Interviewer: The target is a DUF3168 domain-containing protein, or possibly one domain of it: MVHARTNIRRAFIDLLIGATDAGARIYDSRIYTLEKRSLPEIIVFSDHEEIITDTISWPRSQERSLRVSVECYVKSGNEVSSAVDNISAQVESLILASSNLGGICKDCRLEATDISLNNDGEQPVALASLVFAVLYRTLENSPEIIV

The starting minibinder is: QVELTAEELALVEFFFNNFDEFRRNNGPLYGFDEDLPPPTRTDERLDEAIAFVREELSEAGANASLLERRRTIRDGVAEVLRAAAREDRREARQ

Here is the predicted structure of the unmutated complex.
């Protein structure tokens, strides 16, 4: 039994694997340093969740807004901004065409994109961090079950 | 019989050729626990994976979500590769 958040991250990975410029280089959570990575790569993680308890009968119902971040790293000798925009478009298209992650959540929308450039190495590296809000519900006593 | 889209066929080929990397990179396995060495990849075995996935997607129906279809493809290719690895193991023991 895994927490609903884990199931949601797995859905993101399953939608993206093999379908972007990152190929198989998609990882759950941050487990590698950038210095030795093969690029492009995608990291999927969640680090914030807002919870509203909106019933009074036991077990209470919880509405959850989970922040899922999709970090896309690319390296290019030139036009690194275009490379990062291309992989961002791939991610946005796949996640937002998924019909709420195949119906496992109530809503999934892109809330923000932050782009960073690093020119310290021989080739520029760009990071696009796409932040999705995933709305789902659980009963208070069973956080592994999306209702 | 349901025809595979170009994207679905590309995904079958992707998993067929990259399954070990996918499993290695994604932490806890999706139930793909193998002690067997990777199988020899051949065009015949790729054709078997395509045929198996086509049948599995036909059983899932026309209303399967994008996520369900991608999971079906992954699991179908995994099954063909697992069977191929068992076959290779038996042949090596002879």
């Amino acid at each position: 039994m895994v927490h609903a958040r884990t199931n949601i991250r797995r859905a993101f990975i399953d939608l993206l694997i093999g379908a972007t410029d990152a190929g198989a280089r998609i990882y759950d959570s941050r487990i590698y340093t950038l210095e030795k990575r093969s690029l492009p790569e995608i990291i999927v993680f969640s680090d914030h969740e807002e919870i509203i308890t909106d019933t009074i009968s036991w077990p209470r119902s919880q509405e959850r807004s989970l922040r899922v971040s999709v970090e896309c790293y690319v390296k290019s000798g030139n036009e690194v901004s275009s490379a990062v925009d291309n992989i961002s478009a791939q991610v946005e298209s796949l996640i937002l065409a998924s019909s709420n992650l195949g119906g496992i959540c109530k809503d999934c929308r892109l809330e923000a994109t932050d782009i960073s450039l690093n020119n310290d190495g021989e080739q520029p590296v760009a990071l696009a961090s796409l932040v999705f809000a995933v709305l789902y519900r659980t009963l208070e006593n069973s956080p592994e079950i999306i209702v | 019989q349901v025809e595979l889209t170009a994207e679905e066929l590309a995904l079958v080929e992707f998993f067929f050729n990259n399954f070990d990397e996918f499993r290695r990179n994604n932490g806890p396995l999706y139930g793909f626990d193998e002690d067997l060495p990777p199988p020899t990849r051949t065009d015949e075995r790729l054709d078997e994976a395509i045929a198996f996935v086509r049948e599995e997607l036909s059983e899932a129906g026309a209303n399967a979500s994008l996520l369900e279809r991608r999971r079906t493809i992954r699991d179908g290719v995994a099954e063909v590769l697992r069977a191929a690895a068992r076959e290779d193991r038996r042949e090596a023991r002879q």

Designer: All the structures and effects here are computed predictions, and none has been measured in an experiment.

Interviewer: How does L11I/F14Y/Y30L compare with the starting design?

Designer: It probably underperforms it by a wide margin. All three replacements sit in the binder's first helix. F14 covers target I17, G18, G23 and A24, whereas Y14 keeps only the glycines. L30 gives up Y30's hydrogen bond to target D14, and position 11 stays marginal. Thinner coverage may explain the drop, but no single replacement can be blamed, and the start remains the current lead.

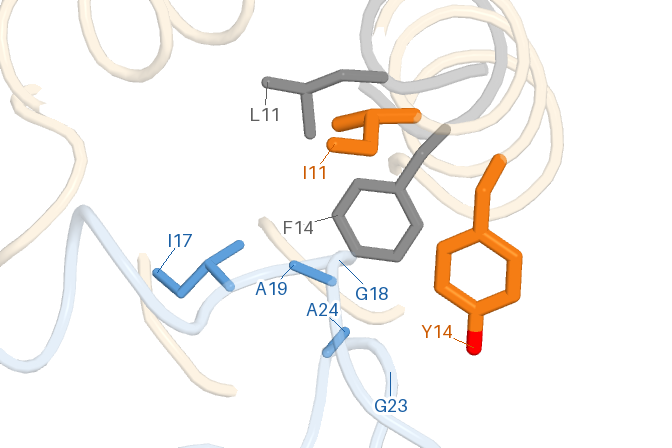
F14Y and L11I near target I17, G18, A19, G23 and A24, with old side chains gray, new ones orange and target residues blue. In every panel, a dashed line is a polar contact in that particular model; only those that persist from model to model count as bonds in the text.

Interviewer: What about N25M/R70W? Is it worth it?

Designer: Probably not; binding is predicted to fall sharply. In the current lead, first-helix N25 hydrogen-bonds to the backbone of target A24, and third-helix R70 to that of target D14, L15 and I17. Methionine and tryptophan are poorly equipped to reproduce those bonds, though the variant has no reliable placement to confirm the cause.

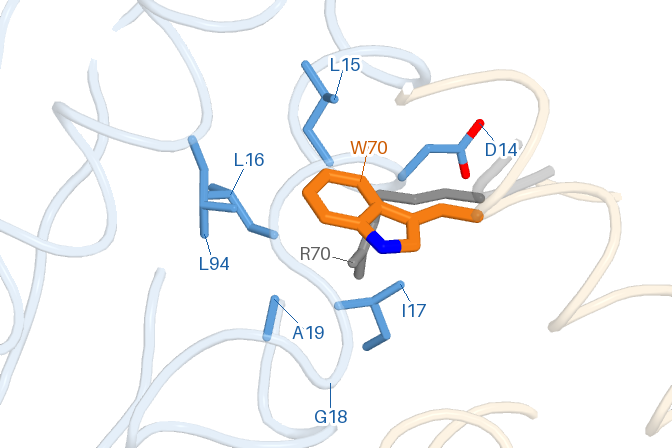
R70W beside target D14, L15, L16, I17, G18, A19 and L94.

Interviewer: Would I regret ordering R71K?

Designer: Probably; predicted binding gets worse. R71, in the binder's third helix, forms a salt bridge with target D14. Lysine still rests against that aspartate but makes no bridge, so keeping the charge does not guarantee keeping the interaction. Arginine stays for now.

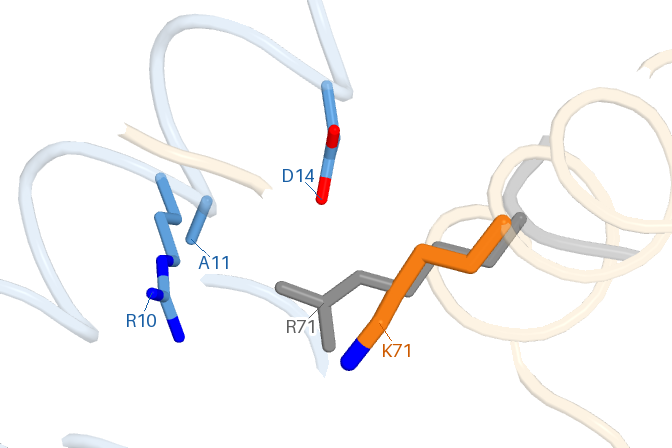
R71K with target R10, A11 and D14.

Interviewer: Is F14M/L67I/R70K worth pursuing?

Designer: No, it is expected to bind far worse. Binder M14 loses target G18 and G23. On the third helix, I67 keeps target L15 but trades A11 and G102 for L101, while K70 misses arginine's bond to the target I17 backbone. These conservative replacements may add up to a poorer fit.

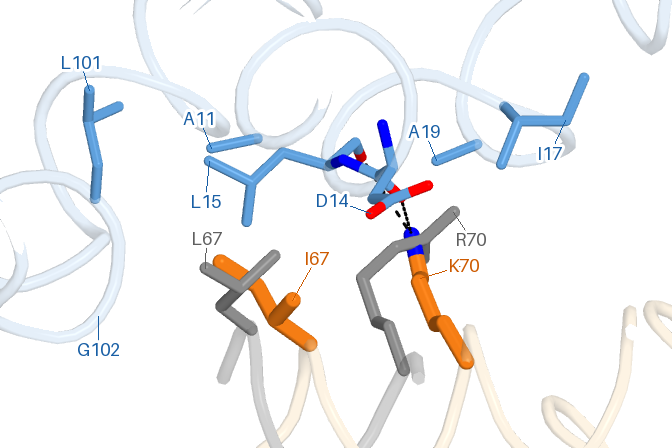
R70K and L67I among target A11, D14, L15, I17, A19, L101 and G102.

Interviewer: Consider R41L. Does it raise, lower or preserve binding?

Designer: It lowers predicted binding. Position 41 lies in a binder loop, and neither residue makes lasting contact with the target. Binder L67 does lose target G102, but the contacts offer no clear explanation.

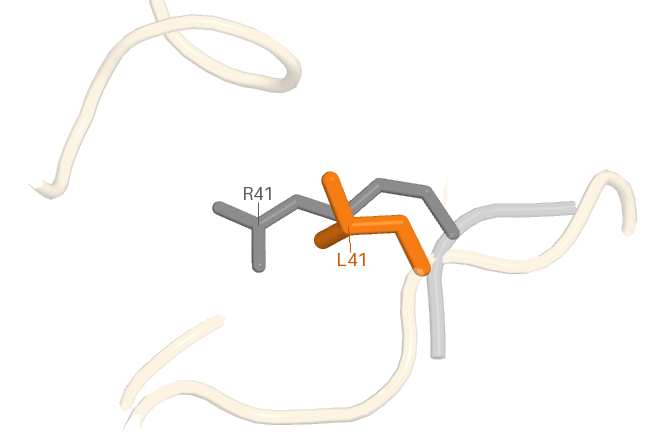
R41L, with no target residue near enough to draw.

Interviewer: Does E21D improve binding?

Designer: No, it is predicted to make binding worse. E21, in the binder's first helix, lies against target A24, which aspartate only grazes. The charge is the same, so the extra length of glutamate probably matters.

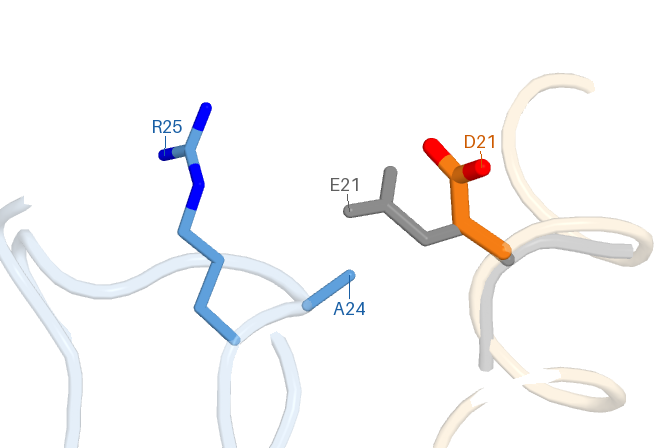
E21D next to target A24 and R25.

Interviewer: How does E56N compare with the current lead?

Designer: It probably matches it. Position 56 is in the binder's second helix and engages the target with neither side chain, so removing its charge plausibly costs little. The replacement is not kept.

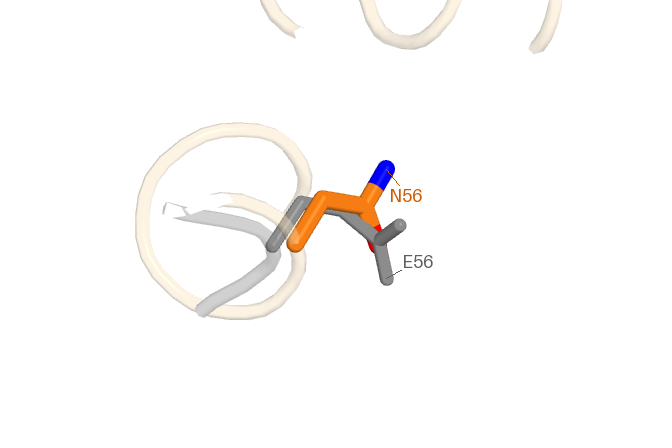
E56N, with no target residue within drawing range.

Interviewer: Is L66E worth a try?

Designer: Not for binding; little change is expected. Third-helix L66 rests on target L15, and glutamate only brushes it, suggesting that this hydrophobic contact is dispensable. Binder R70 also loses its bonds to the target backbone, and the contacts don't explain why that carries no penalty. The starting design is still the current lead.

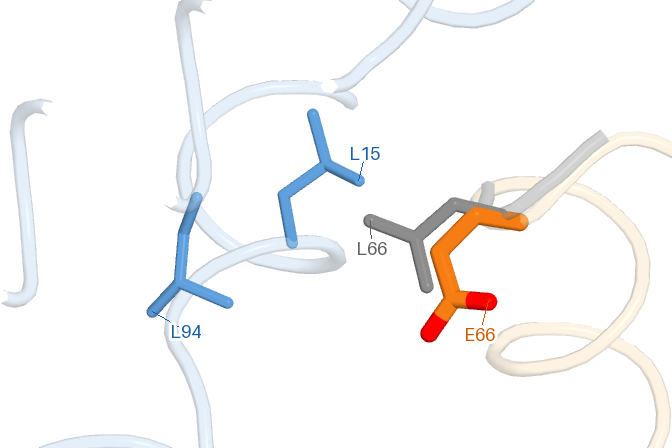
L66E beside target L15 and L94.

Interviewer: Would I be sorry to order S65Y/L66M?

Designer: Probably; modelled binding gets much worse. S65 sits in a binder loop skimming target G102, next to L66 on target L15. A bulky tyrosine might crowd that spot, but the variant cannot be placed with confidence, and neither replacement is isolated.

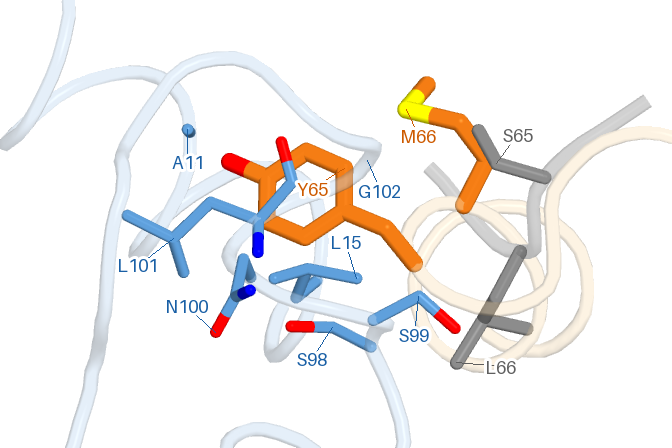
L66M and S65Y, overlaid on the earlier pose, with target A11, L15, S98, S99, N100, L101 and G102.

Interviewer: Does L66R/R71Q merit pursuing?

Designer: Yes, it is predicted to bind better, and it becomes the current lead. Binder R66 only lightly touches target L15 and L94, while Q71 swaps the salt bridge with target D14 for a hydrogen bond. Binder N26 and Y30 also gain bonds to the backbone of target D28 and R10, respectively. Set beside R71K, this suggests that hydrogen bonding may matter more than charge at 71, though the gain belongs to the pair.

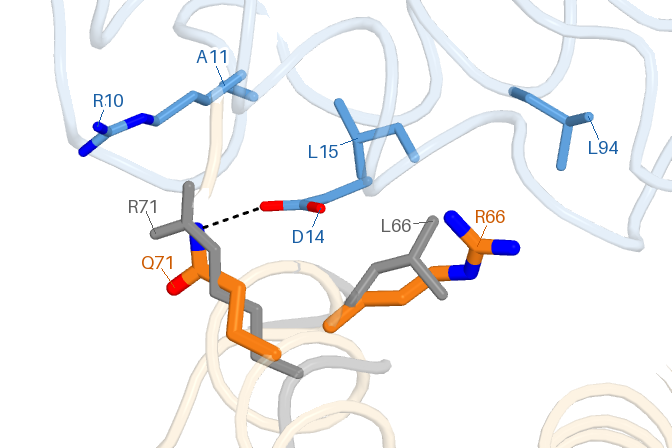
R71Q and L66R with target R10, A11, D14, L15 and L94.

Interviewer: Take F14M/N18V/R70Q. Does binding rise, fall or hold?

Designer: It falls steeply in the prediction. The binder gives up F14's ring over the target loop from I17 to A24 and R70's long reach to the target backbone. First-helix N18 has only a glancing contact with target A24, so I suspect the other two, but there is no dependable pose to check.

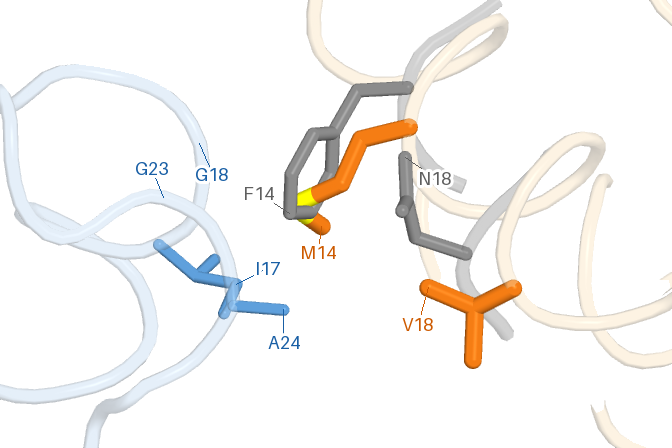
F14M and N18V, overlaid on the earlier pose, near target I17, G18, G23 and A24.

Interviewer: Does Y30F help binding?

Designer: Yes, according to the prediction, and it is carried into the current lead. Binder Y30 lies against R10, I13 and D14 on a target helix, hydrogen-bonding to D14 and the R10 backbone. Phenylalanine drops those bonds but keeps the packing. The ring seems to be what counts, and the hydroxyl may not repay the cost of leaving water.

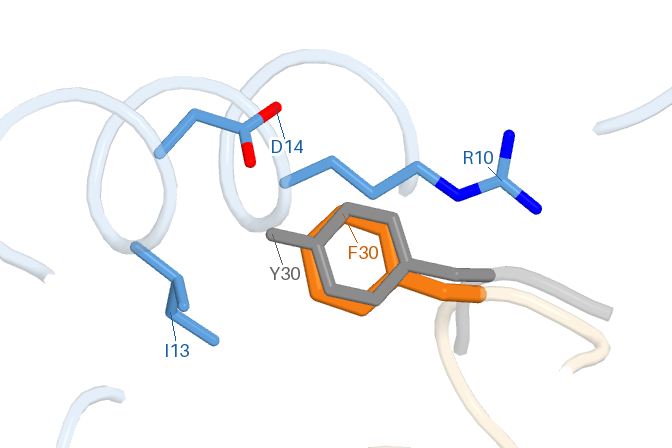
Y30F against target R10, I13 and D14.

Interviewer: How does F14Q/N25A measure up?

Designer: It probably underperforms the current lead. Binder Q14 keeps only target A24 from the patch that phenylalanine covers. Binder A25 still touches target Y27 but has no amide to bond with the target A24 backbone. Either loss could loosen the first helix.

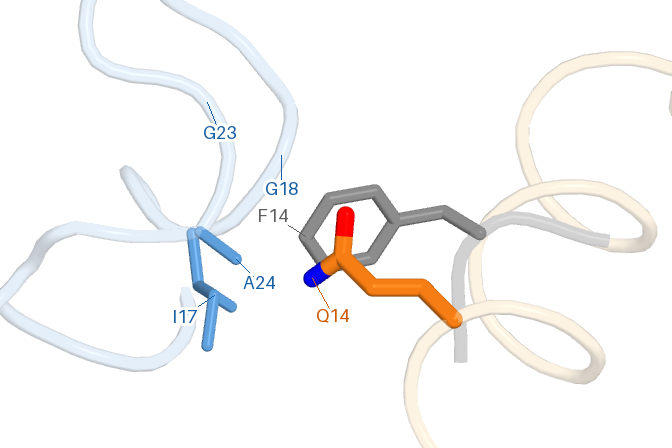
F14Q beside target I17, G18, G23 and A24.

Interviewer: And F15L/Q71S/R93H, is that worthwhile?

Designer: Probably, yes. A gain in binding is predicted, and all three join the current lead. Binder S71 keeps the hydrogen bond to target D14 with a smaller side chain. First-helix L15 makes less contact with target I17 than F15 does, while binder F22 and L29 gain target I13. Position 93, at the end of the third helix, stays off the interface. The first helix may settle better, but the credit is shared.

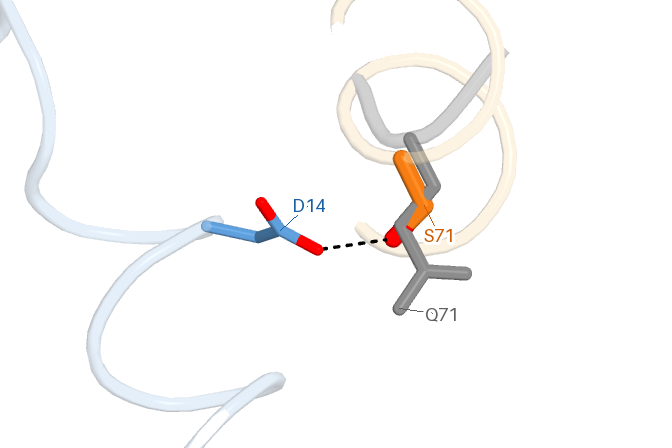
Q71S with target D14.

Interviewer: Is E21K/F22M an order I'd regret?

Designer: Probably; expected binding is much worse. Binder K21 still meets target A24 but brings a positive charge close to target R25. Its neighbor M22 keeps target I17 while losing I13, which the phenylalanine ring also covers. Repulsion and reduced packing could both contribute.

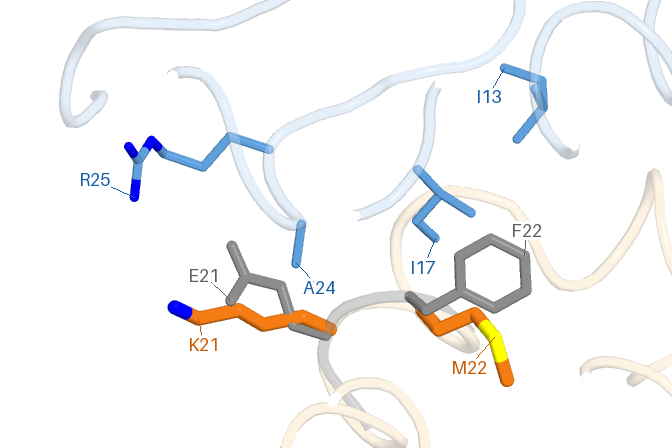
E21K and F22M near target I13, I17, A24 and R25.

Interviewer: Is L11M/N18L/F30T worth following up?

Designer: No, it is predicted to bind far worse. Binder L11 and N18 only graze target I17 and A24, whereas F30 spans target R10, I13 and D14. A small, polar threonine is unlikely to cover that surface, though without a trustworthy pose this remains a guess.

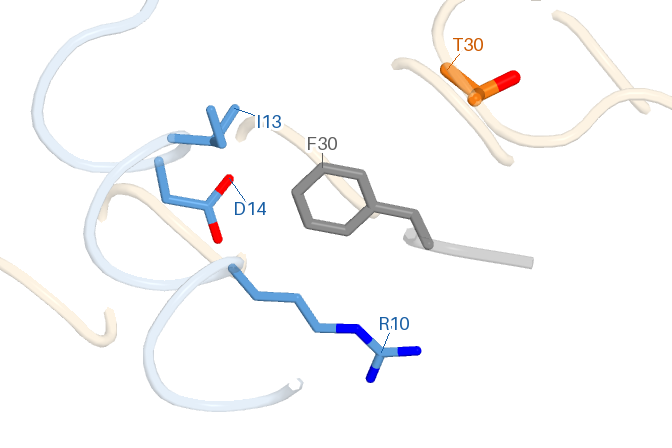
F30T, overlaid on the earlier pose, with target R10, I13 and D14.

Interviewer: Consider N25I/R74Q. What happens to binding?

Designer: Computed binding drops sharply. Binder I25 lies against target R25 and Y27 but loses the bonds to the backbone of target A24 and D28. Third-helix Q74 hydrogen-bonds to target D14 in place of arginine's salt bridge. The new contacts apparently don't compensate, so the tolerance for a neutral residue at 71 may not extend to 74.

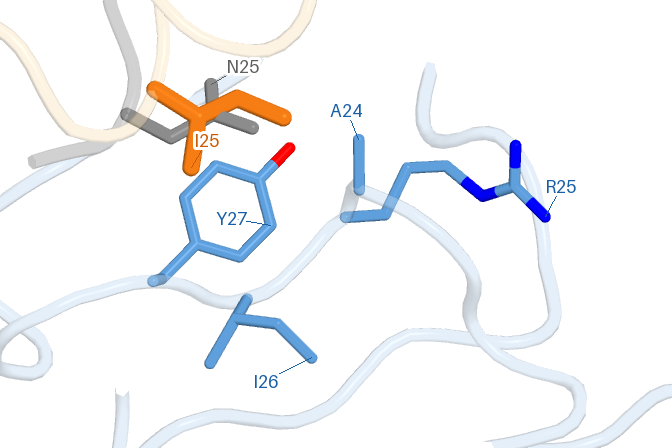
N25I alongside target A24, R25, I26 and Y27.

Interviewer: Does E21L/F30E improve binding?

Designer: No, it is predicted to make binding far worse. The binder loses the glutamate beside target A24 and R25, and an acid replaces the ring next to target I13 and D14. That could sacrifice packing and repel the aspartate, but no convincing pose emerges to show it.

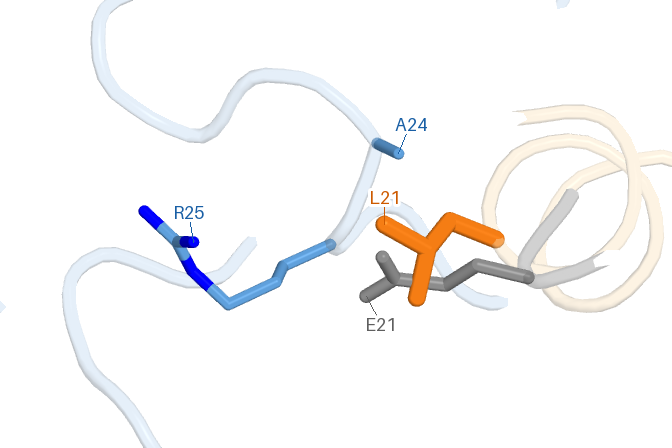
E21L, overlaid on the earlier pose, beside target A24 and R25.

Interviewer: Which design comes out best overall?

Designer: The one carrying F15L/Y30F/L66R/R71S/R93H. It is predicted to bind far better than the start, with a confidently modelled interface.

Its sequence is: QVELTAEELALVEFLFNNFDEFRRNNGPLFGFDEDLPPPTRTDERLDEAIAFVREELSEAGANASRLERRSTIRDGVAEVLRAAAREDRREAHQ

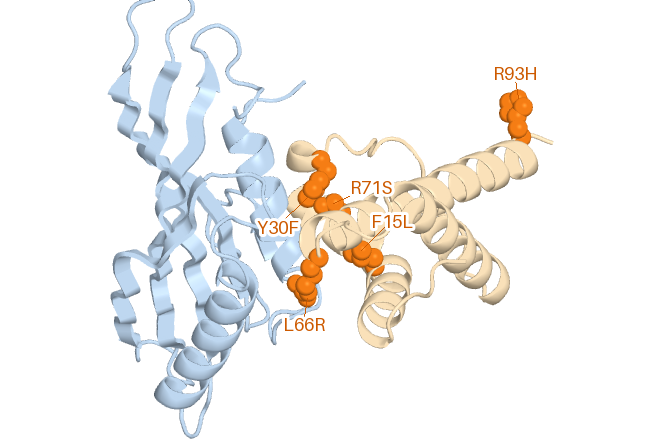
The whole final complex, with the target pale blue, the binder pale orange and side chains that differ from the start as orange spheres.

Interviewer: So what does this target want from a binder?

Designer: The predictions favor aromatic packing and well-placed hydrogen bonds from the first helix. Binder F14 covers the target loop around I17 and A24, F22 spans target I13 and I17, and F30 lies on target R10, I13 and D14, with L29 packing alongside. Binder N25 and N26 bond to the target backbone from A24 to D28, and position 21 prefers glutamate's length.

On the third helix, they favor L67 against target A11, L15 and I104, and R70 reaching the target backbone. Target D14 is best served by a salt bridge from binder R74 and a neutral hydrogen-bond donor at 71. Binder position 66 tolerates either charge.

They argue against aspartate at binder position 21, lysine at 71 and leucine at the distant position 41. The evidence comes only from combined replacements for the other cautions: avoid losing the phenylalanines at 14, 22 and 30, replacing N25, R70 or R74, adding bulk at 65, or placing a positive charge near target R25.